The surface this binder covered was a stretch of β-strands, with neighbouring loops and a short helix, where hydrophobic side chains lay among many acidic ones. It belonged to a methyltransferase FkbM domain-containing protein from Halobacteria, and the binder was a nanobody. All structures and outcomes here came from computation, and none was measured.

Target sequence, possibly one domain of the protein: MNHRLYELYNRVIGIVQEQGVVELFKQSTHHLHNHYVAPKLPRTTANYNGIKVQAARYFDPYLSWRNKDLPNYESGIVSGLEEHVRPGDRIAIVGGGWGVTAVKAAQETGSTGEVIVYEGSIQEVKHVEDTIKKNDVQNRVEVIHSIVGPHISLRGKPGEASQISPEELPECDVLELDCEGSEIEILENLFIRPRAIVVETHGINGAPSSKVEDLLKNLSYSITSKQIADKGNTEMCIENDIYVLAAVQE

Starting nanobody: QVQLQESGGGLVQAGDSLRLSCAASGRTSHLRVSGWFRQAPGKEREFVAGISLKDGSTHYADFVKGRFTISRDNVKNTVYLQMNSLKPEDTAVYYCAAAQWKLIPTEEERYDYWGQGTQVTVSS

The predicted pose of the binder on its target:
Amino acid sequence: MNHRLYELYNRVIGIVQEQGVVELFKQSTHHLHNHYVAPKLPRTTANYNGIKVQAARYFDPYLSWRNKDLPNYESGIVSGLEEHVRPGDRIAIVGGGWGVTAVKAAQETGSTGEVIVYEGSIQEVKHVEDTIKKNDVQNRVEVIHSIVGPHISLRGKPGEASQISPEELPECDVLELDCEGSEIEILENLFIRPRAIVVETHGINGAPSSKVEDLLKNLSYSITSKQIADKGNTEMCIENDIYVLAAVQE
Amino acid sequence: QVQLQESGGGLVQAGDSLRLSCAASGRTSHLRVSGWFRQAPGKEREFVAGISLKDGSTHYADFVKGRFTISRDNVKNTVYLQMNSLKPEDTAVYYCAAAQWKLIPTEEERYDYWGQGTQVTVSS
């Protein structure tokens, strides 16, 4: 057998074996990391619209390229809060996310104001609690593990969020709604009349911007602004009718 | 869903003490603040004292000047107003109120639930 052919054969075999073994090793370590290691690692701080959040895990070799600051995170709601929150306001938030808008609301209302966050997901409750603590507003922000819906007794699961009806929302000065399609049902059953409402629309989830506008007008609110919900995702927001409406009581 | 019931009012002489109670029943787990207001004849209802149901912090109107003390018993869902060194100008209907917000407001429109009131009369 020619030495050149034997060397080529060994080179090809070595590449195939090395690539296959390396790829199998990468997949196995990624699975082990995600199930057994990553939950135990310390998290790193990221900045979402100027707010510190505990988003990424320390030493995550597969996700480090995507652990960026998000300067436009929830920019539409943040803008609506900046426009309408006054010092000393009580702000109710339905839908907590990472807690960015809770911190922004607490900062805008100052030391004499306060914030309540209703969040149905226990994981997002933890995100909000971590975020408010990280930004030193935990003494003015309360997080309630609850789903806000029109029929409280029909929705609960054992060991998960309690349910409250929209009629049970406390009197507040500003109401923020970002609850992934429940906005219509909340507005239809709202008994309180906050000075301002800031609501994110979700056209793909049955909360189109035109219907939310009509509901706000029927509640005797004047629309003060309509903005793209996330300036960092303009095309996606336009295509899916994801806007933020800010409105004030007439 | 929340009922507040005041008790302990009555007729007393100037310089006497009186203890008001406010028992809460119904869905009380969401309450964060309880307070006392009073209304004298021909006057607007005014803030007297408030207490955080979570951490026990208190706030008093300036006219109290250390004469009144608000306290709580979270096991009994009851809030108390101890009124010492009573004056004729303390004569009023005293109302218990409660709210779901944790900071103690002094504005009556910031309170979600109200009792029926209890009369306190201080004779000279």

Residues are numbered sequentially along each chain, without an antibody numbering scheme. In the starting model, the binder's CDR3 loop laid Trp101 against target residues Arg90, Ile91, Ala92, Glu114, Val115, Ile116, Pro170 and Cys172. From CDR1, Arg27 and Arg32 formed salt bridges with the target's Glu168 and Glu142, respectively. Each variant was built on the best design so far, called the template, and compared with it. Swaps always refer to binder residues.

S29F in CDR1, S52L in CDR2, and Q100R and L103N in CDR3 were predicted to bind far more weakly than the template. Gln100 had rested on the target's Pro170, and Leu103 had leaned on Glu114 while hydrogen bonding to it through the backbone. Neither serine had a steady target contact. The variant could not be placed reliably, so the damage could not be traced to one swap, and the starting design remained the template.

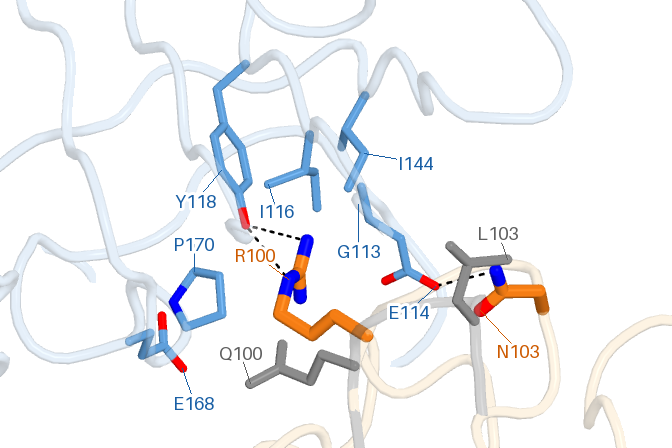
Q100R and L103N are shown near target Glu114, Glu168 and Pro170, with old side chains gray, new ones orange and target residues blue. Here and below, any dashes link polar atoms that lie close in one sampled model; the description keeps to bonds found in a majority of the models.

K102N, in CDR3, gave a binder expected to be tighter, and it became the template. Lys102 had hydrogen bonded to the backbone of the target's Gln138 and Asn139 and lain against Arg140. Asn102 gave these up for a hydrogen bond to Glu142, keeping the main-chain bond to Glu114. Since this swap came alone, the gain was its own, perhaps partly because it removed a positive charge from beside Arg140.

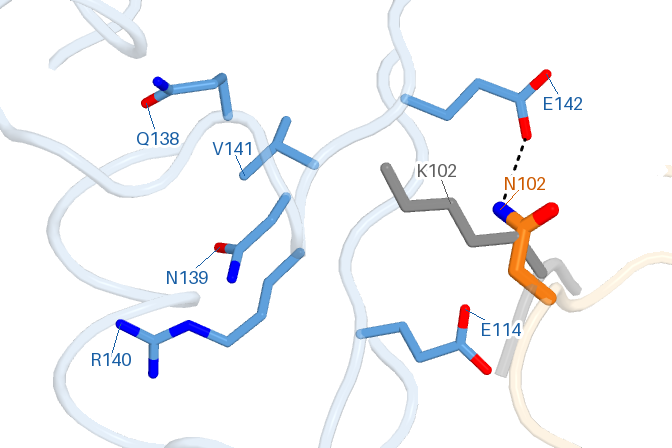
K102N is shown with target Glu114, Gln138, Asn139, Arg140 and Glu142.

With Q100E, N102G and E109D, all in CDR3, predicted binding was about the same, so the template stayed. Glu100 still rested on the target's Pro170, and position 109 made no steady contact either way. Gly102 lost the bond to Glu142 but kept the one to Glu114, which needs no side chain. Elsewhere, binder Arg110 gained a hydrogen bond to the backbone of target Gly88, while binder Leu103 left Thr112. Gains and losses may have cancelled.

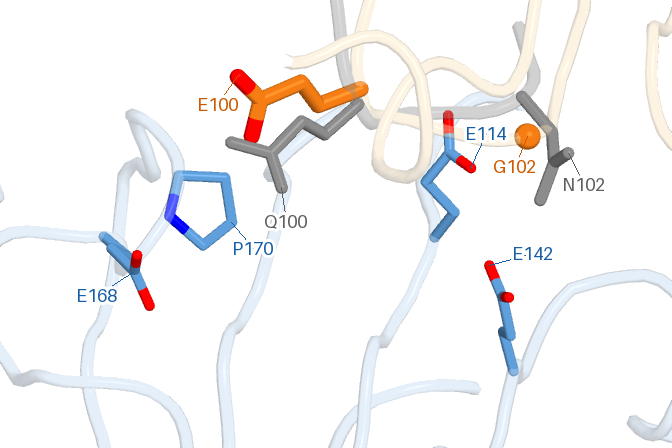
Q100E and N102G are shown with target Glu114, Glu142, Glu168 and Pro170.

After S34T, Q100R, L103R and D112T, the complex was predicted to form less readily, and the swaps were dropped. The CDR1 residue Ser34 had no steady contact, but Gln100 had touched the target's Pro170, Leu103 its Thr112 and Glu114, and the binder's Asp112, in CDR3, had hydrogen bonded to the backbone of Glu171. No dependable pose emerged. Q100R had now appeared in two losing variants, which made it a suspect, though it was never tested alone.

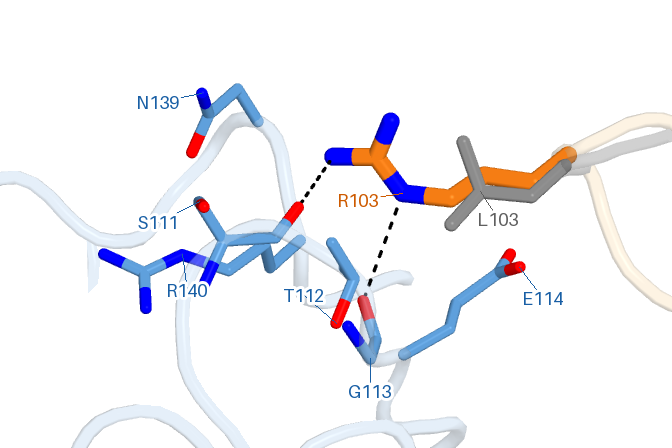
L103R is shown with target Ser111, Thr112, Glu114 and Arg140.

With N102G, L103Y and R110S in place, the target was engaged far worse in the model, and the template stood. The binder's Arg110, in CDR3, had lain along the target's Arg90 despite their like charges, bonded to it through the backbone, and formed a salt bridge with Asp173. Serine could offer neither that reach nor that charge. The Asn102 bond to Glu142 was also removed and Leu103 made bulkier, and with the pose uncertain, these effects could not be separated.

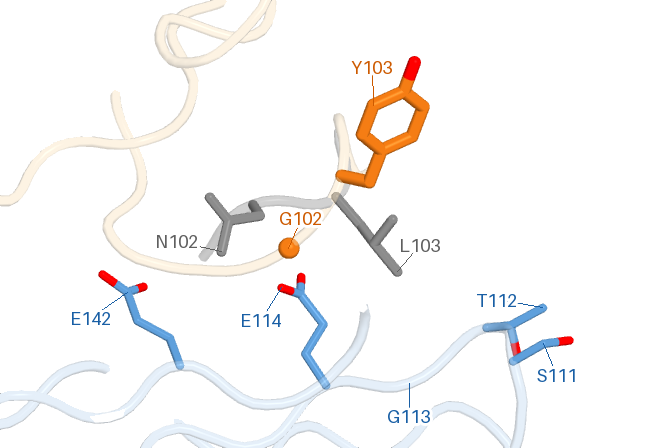
L103Y and N102G are shown near target Thr112, Glu114 and Glu142, with the variant laid onto the earlier design's pose.

L103D with R110K was predicted to be far weaker than the template and was discarded. The model found no convincing placement. Aspartate put a negative charge where leucine had touched the target's acidic Glu114, a plausible source of repulsion. Lysine preserved the charge that had paired with Asp173, but lacked arginine's flat guanidinium group, which can stack against another arginine such as Arg90. Either swap could have been responsible.

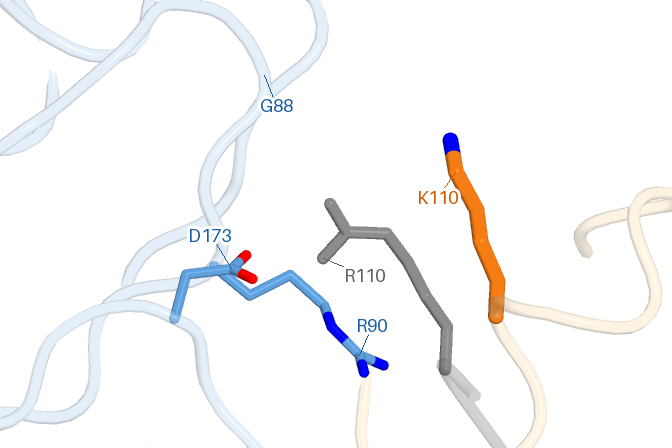
R110K is shown with target Gly88, Arg90 and Asp173.

R110G gave a binder expected to be looser, so it was set aside. Gly110 kept the backbone hydrogen bond to the target's Arg90, but the packing on that residue and the salt bridge to Asp173 disappeared. Binder Trp101 picked up contact with Glu171, while Leu103 lost target Thr112. This lone swap suggested that the arginine side chain was worth more than any repulsion from Arg90 cost.

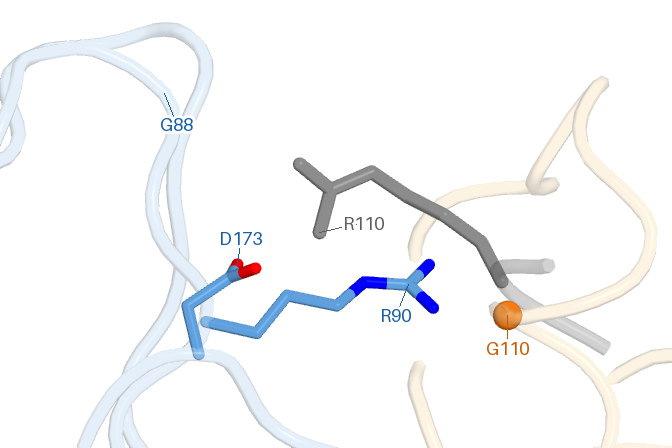
R110G is shown with target Gly88, Arg90 and Asp173.

With E109V, predicted binding suffered badly, and the template was kept. Glu109 had made no steady contact with the target, yet the valine variant had no trustworthy pose. The contacts did not explain this. Since aspartate had been tolerated in an earlier combination, an acidic residue here may have helped CDR3 hold its shape.

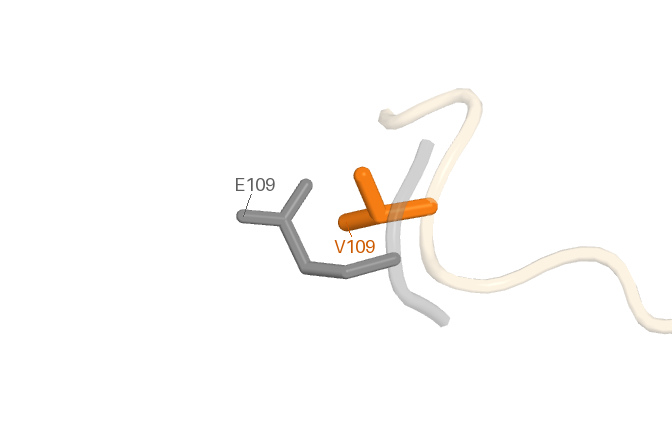
E109V is shown, with no target residue close enough to be drawn.

Upon V33T in CDR1 and N102M, L103R and P105S in CDR3, the modelled complex formed more readily, and this variant became the template. Met102 traded the hydrogen bond to the target's Glu142 for packing on Arg140 and Glu142. Arg103 retained leucine's contacts with Thr112 and Glu114 and added a hydrogen bond to the backbone of Ser111. Both long side chains could lie along the stems of charged residues, which may have suited this surface. Thr33 made no steady contact, and Ser105 only grazed Arg90.

The binder's Gln100 also gained a bond to the backbone of Glu168, Arg32 packed on Glu142, and Trp101 reached Glu171. No single swap could claim the credit, but L103R, previously part of a losing set, was evidently compatible with a gain.

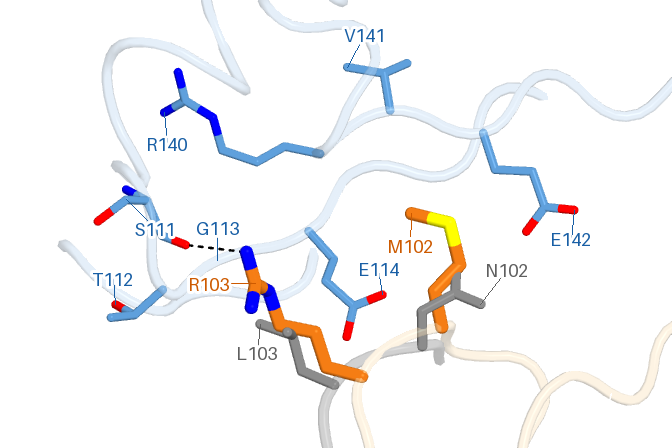
L103R and N102M are shown with target Ser111, Thr112, Glu114, Arg140 and Glu142.

With H30G, Q100H and R103N, the target was predicted to be engaged about as well as by the template, which was retained. In CDR1, Gly30 lost histidine's contact with the target's Ile164. His100 stayed on Pro170 without the bond to Glu168. Asn103 lost Ser111 but hydrogen bonded to Arg90, Glu114 and the backbone of Thr112, and binder Met102 now touched Glu114 with added packing. These new contacts may have offset the losses.

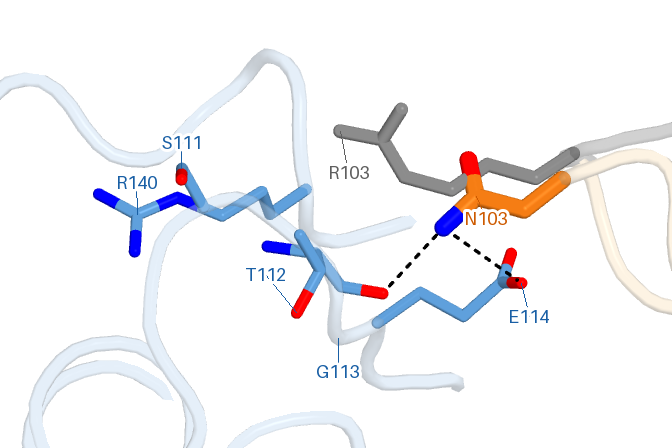
R103N is shown with target Ser111, Thr112 and Glu114.

R32D, R103L, R110Y and D112Q came out far weaker than the template in the prediction and went no further. No reliable pose was found. Asp32 put an acid where arginine had paired with the target's Glu142, and Tyr110 could not replace the salt bridge to Asp173. The Arg103 bond to Ser111 and the Asp112 contacts with Pro170 and Glu171 were also at stake. Losing both salt bridges was a plausible cause.

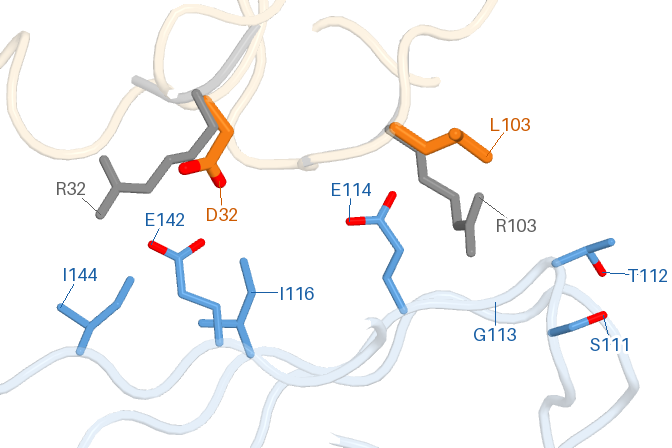
R103L and R32D are shown near target Thr112, Glu114 and Glu142, with the variant laid onto the earlier design's pose.

R103P, R110N and D112T gave a binder expected to be far looser, leaving the template unchanged. Its placement was again uncertain. Proline stiffens the chain and has no backbone NH, which may have been awkward where the main chain had bonded to the target's Glu114. Asn110 lacked the charge for Asp173, and the binder's Thr112 replaced the aspartate that had bonded to Glu171.

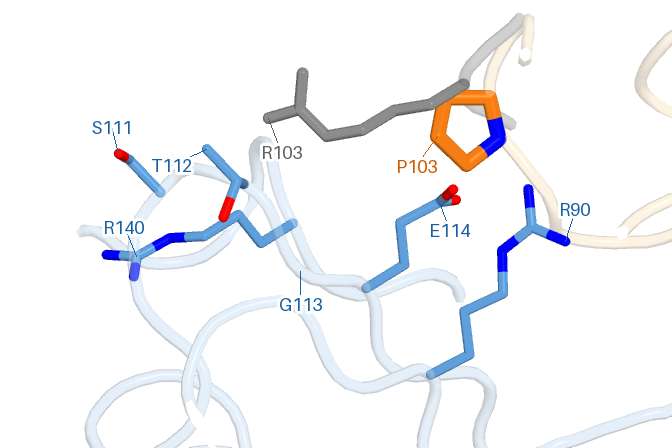
R103P is shown near target Ser111, Thr112 and Glu114, with the variant laid onto the earlier design's pose.

With S52N in CDR2 and A99S and D112E in CDR3, predicted binding improved, and all three were carried forward. Asn52, like the serine before it, had no steady contact, and Ser99 just brushed the target's Arg90. Glu112 only skimmed Pro170 and Glu171, where aspartate had packed and hydrogen bonded, and binder Arg103 stopped packing on Glu114. These contacts gave no clear reason for the gain.

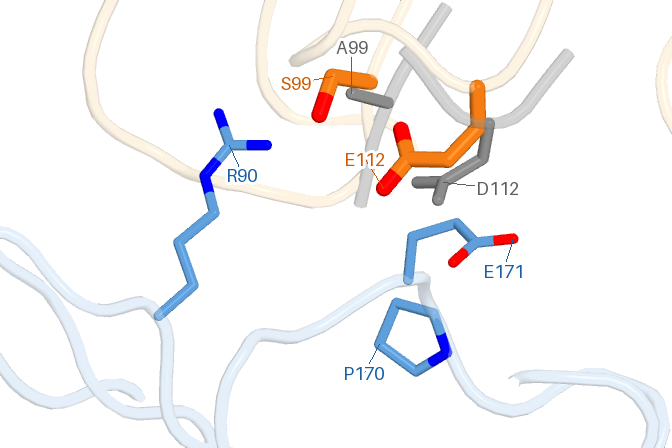
D112E and A99S are shown with target Arg90, Pro170 and Glu171.

After S99W and R110E, the complex was predicted to form far less readily, and neither swap was kept. Trp99 packed on the target's Arg90 and Glu110 formed a salt bridge with it, but the bridge to Asp173 and the backbone bond to Arg90 vanished. Binder Arg103 left Thr112 for the like-charged Arg90, Trp101 lost Glu171, and Lys54 gained a salt bridge to Glu142. Attractive new pairings apparently failed to repay the disruption around them.

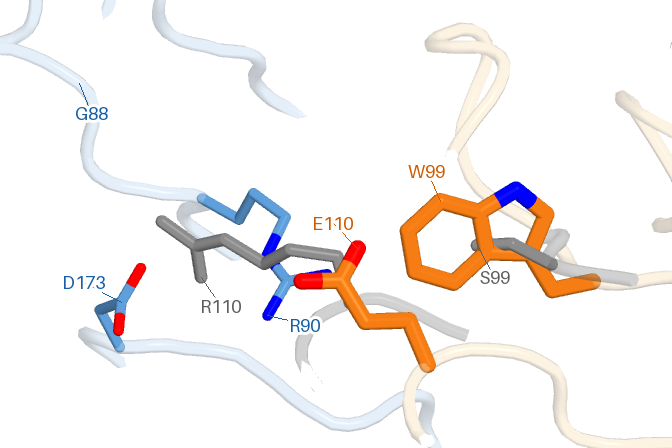
R110E and S99W are shown with target Gly88, Arg90 and Asp173.

With S29D and H30L in CDR1, the modelled binder engaged the target far better and became the template. His30 had by then only grazed the target's Ile164, whereas Leu30 packed on both Ile164 and Glu168. Asp29, like serine, made no steady contact, and binder Met102 drew away from Arg140 and Val141. A hydrophobic leucine meeting isoleucine was the most natural explanation, although the two swaps were never separated.

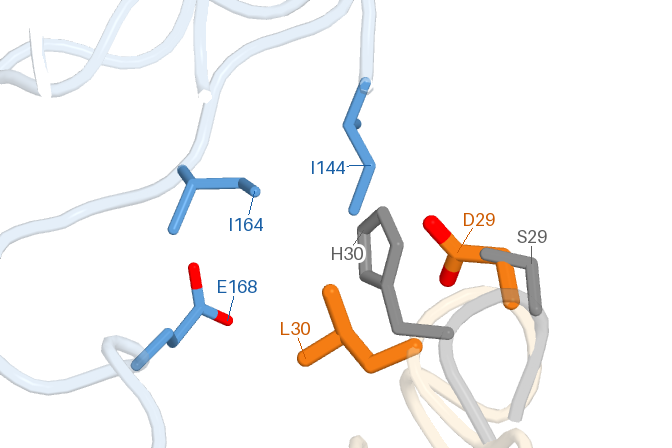
H30L and S29D are shown with target Ile144, Ile164 and Glu168.

That variant was the best overall, with a confidently modelled interface and far stronger predicted binding than the start. It carried S29D, H30L, V33T, S52N, A99S, K102M, L103R, P105S and D112E.

Final nanobody: QVQLQESGGGLVQAGDSLRLSCAASGRTDLLRTSGWFRQAPGKEREFVAGINLKDGSTHYADFVKGRFTISRDNVKNTVYLQMNSLKPEDTAVYYCAASQWMRISTEEERYEYWGQGTQVTVSS

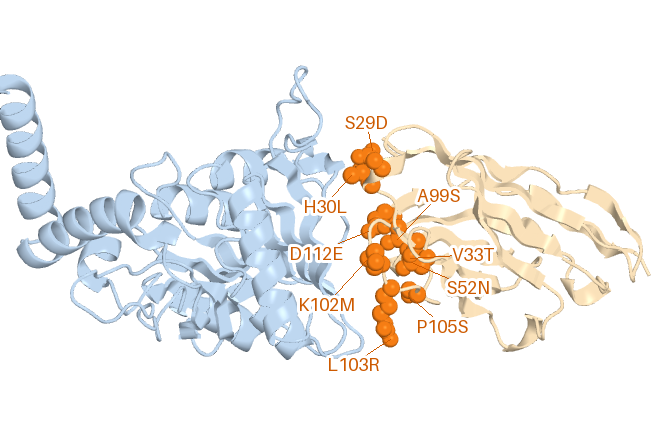
The whole final complex is shown with the target pale blue, the binder pale orange, and side chains that differ from the start as orange spheres.

Against this target, the predictions favored an interface centred on binder Trp101, covering the patch around Ala92, Ile116 and Pro170, though that tryptophan was never varied. Beside it, they favored main-chain bonds from positions 102 and 103 to the target's Glu114, with an uncharged residue such as methionine or asparagine at 102, and arginine at 103, where asparagine was also tolerated in one combination. Position 110 needed arginine to lie along Arg90 and reach Asp173. In CDR1, the best design paired Arg27 and Arg32 with target Glu168 and Glu142 and set the hydrophobic Leu30 against Ile164.

The predictions disfavored every variant that replaced Arg110, as well as valine in place of the acid at 109. On weaker evidence, drawn only from combined swaps, they also argued against arginine at 100, aspartate at 32, and aspartate, tyrosine or proline at 103.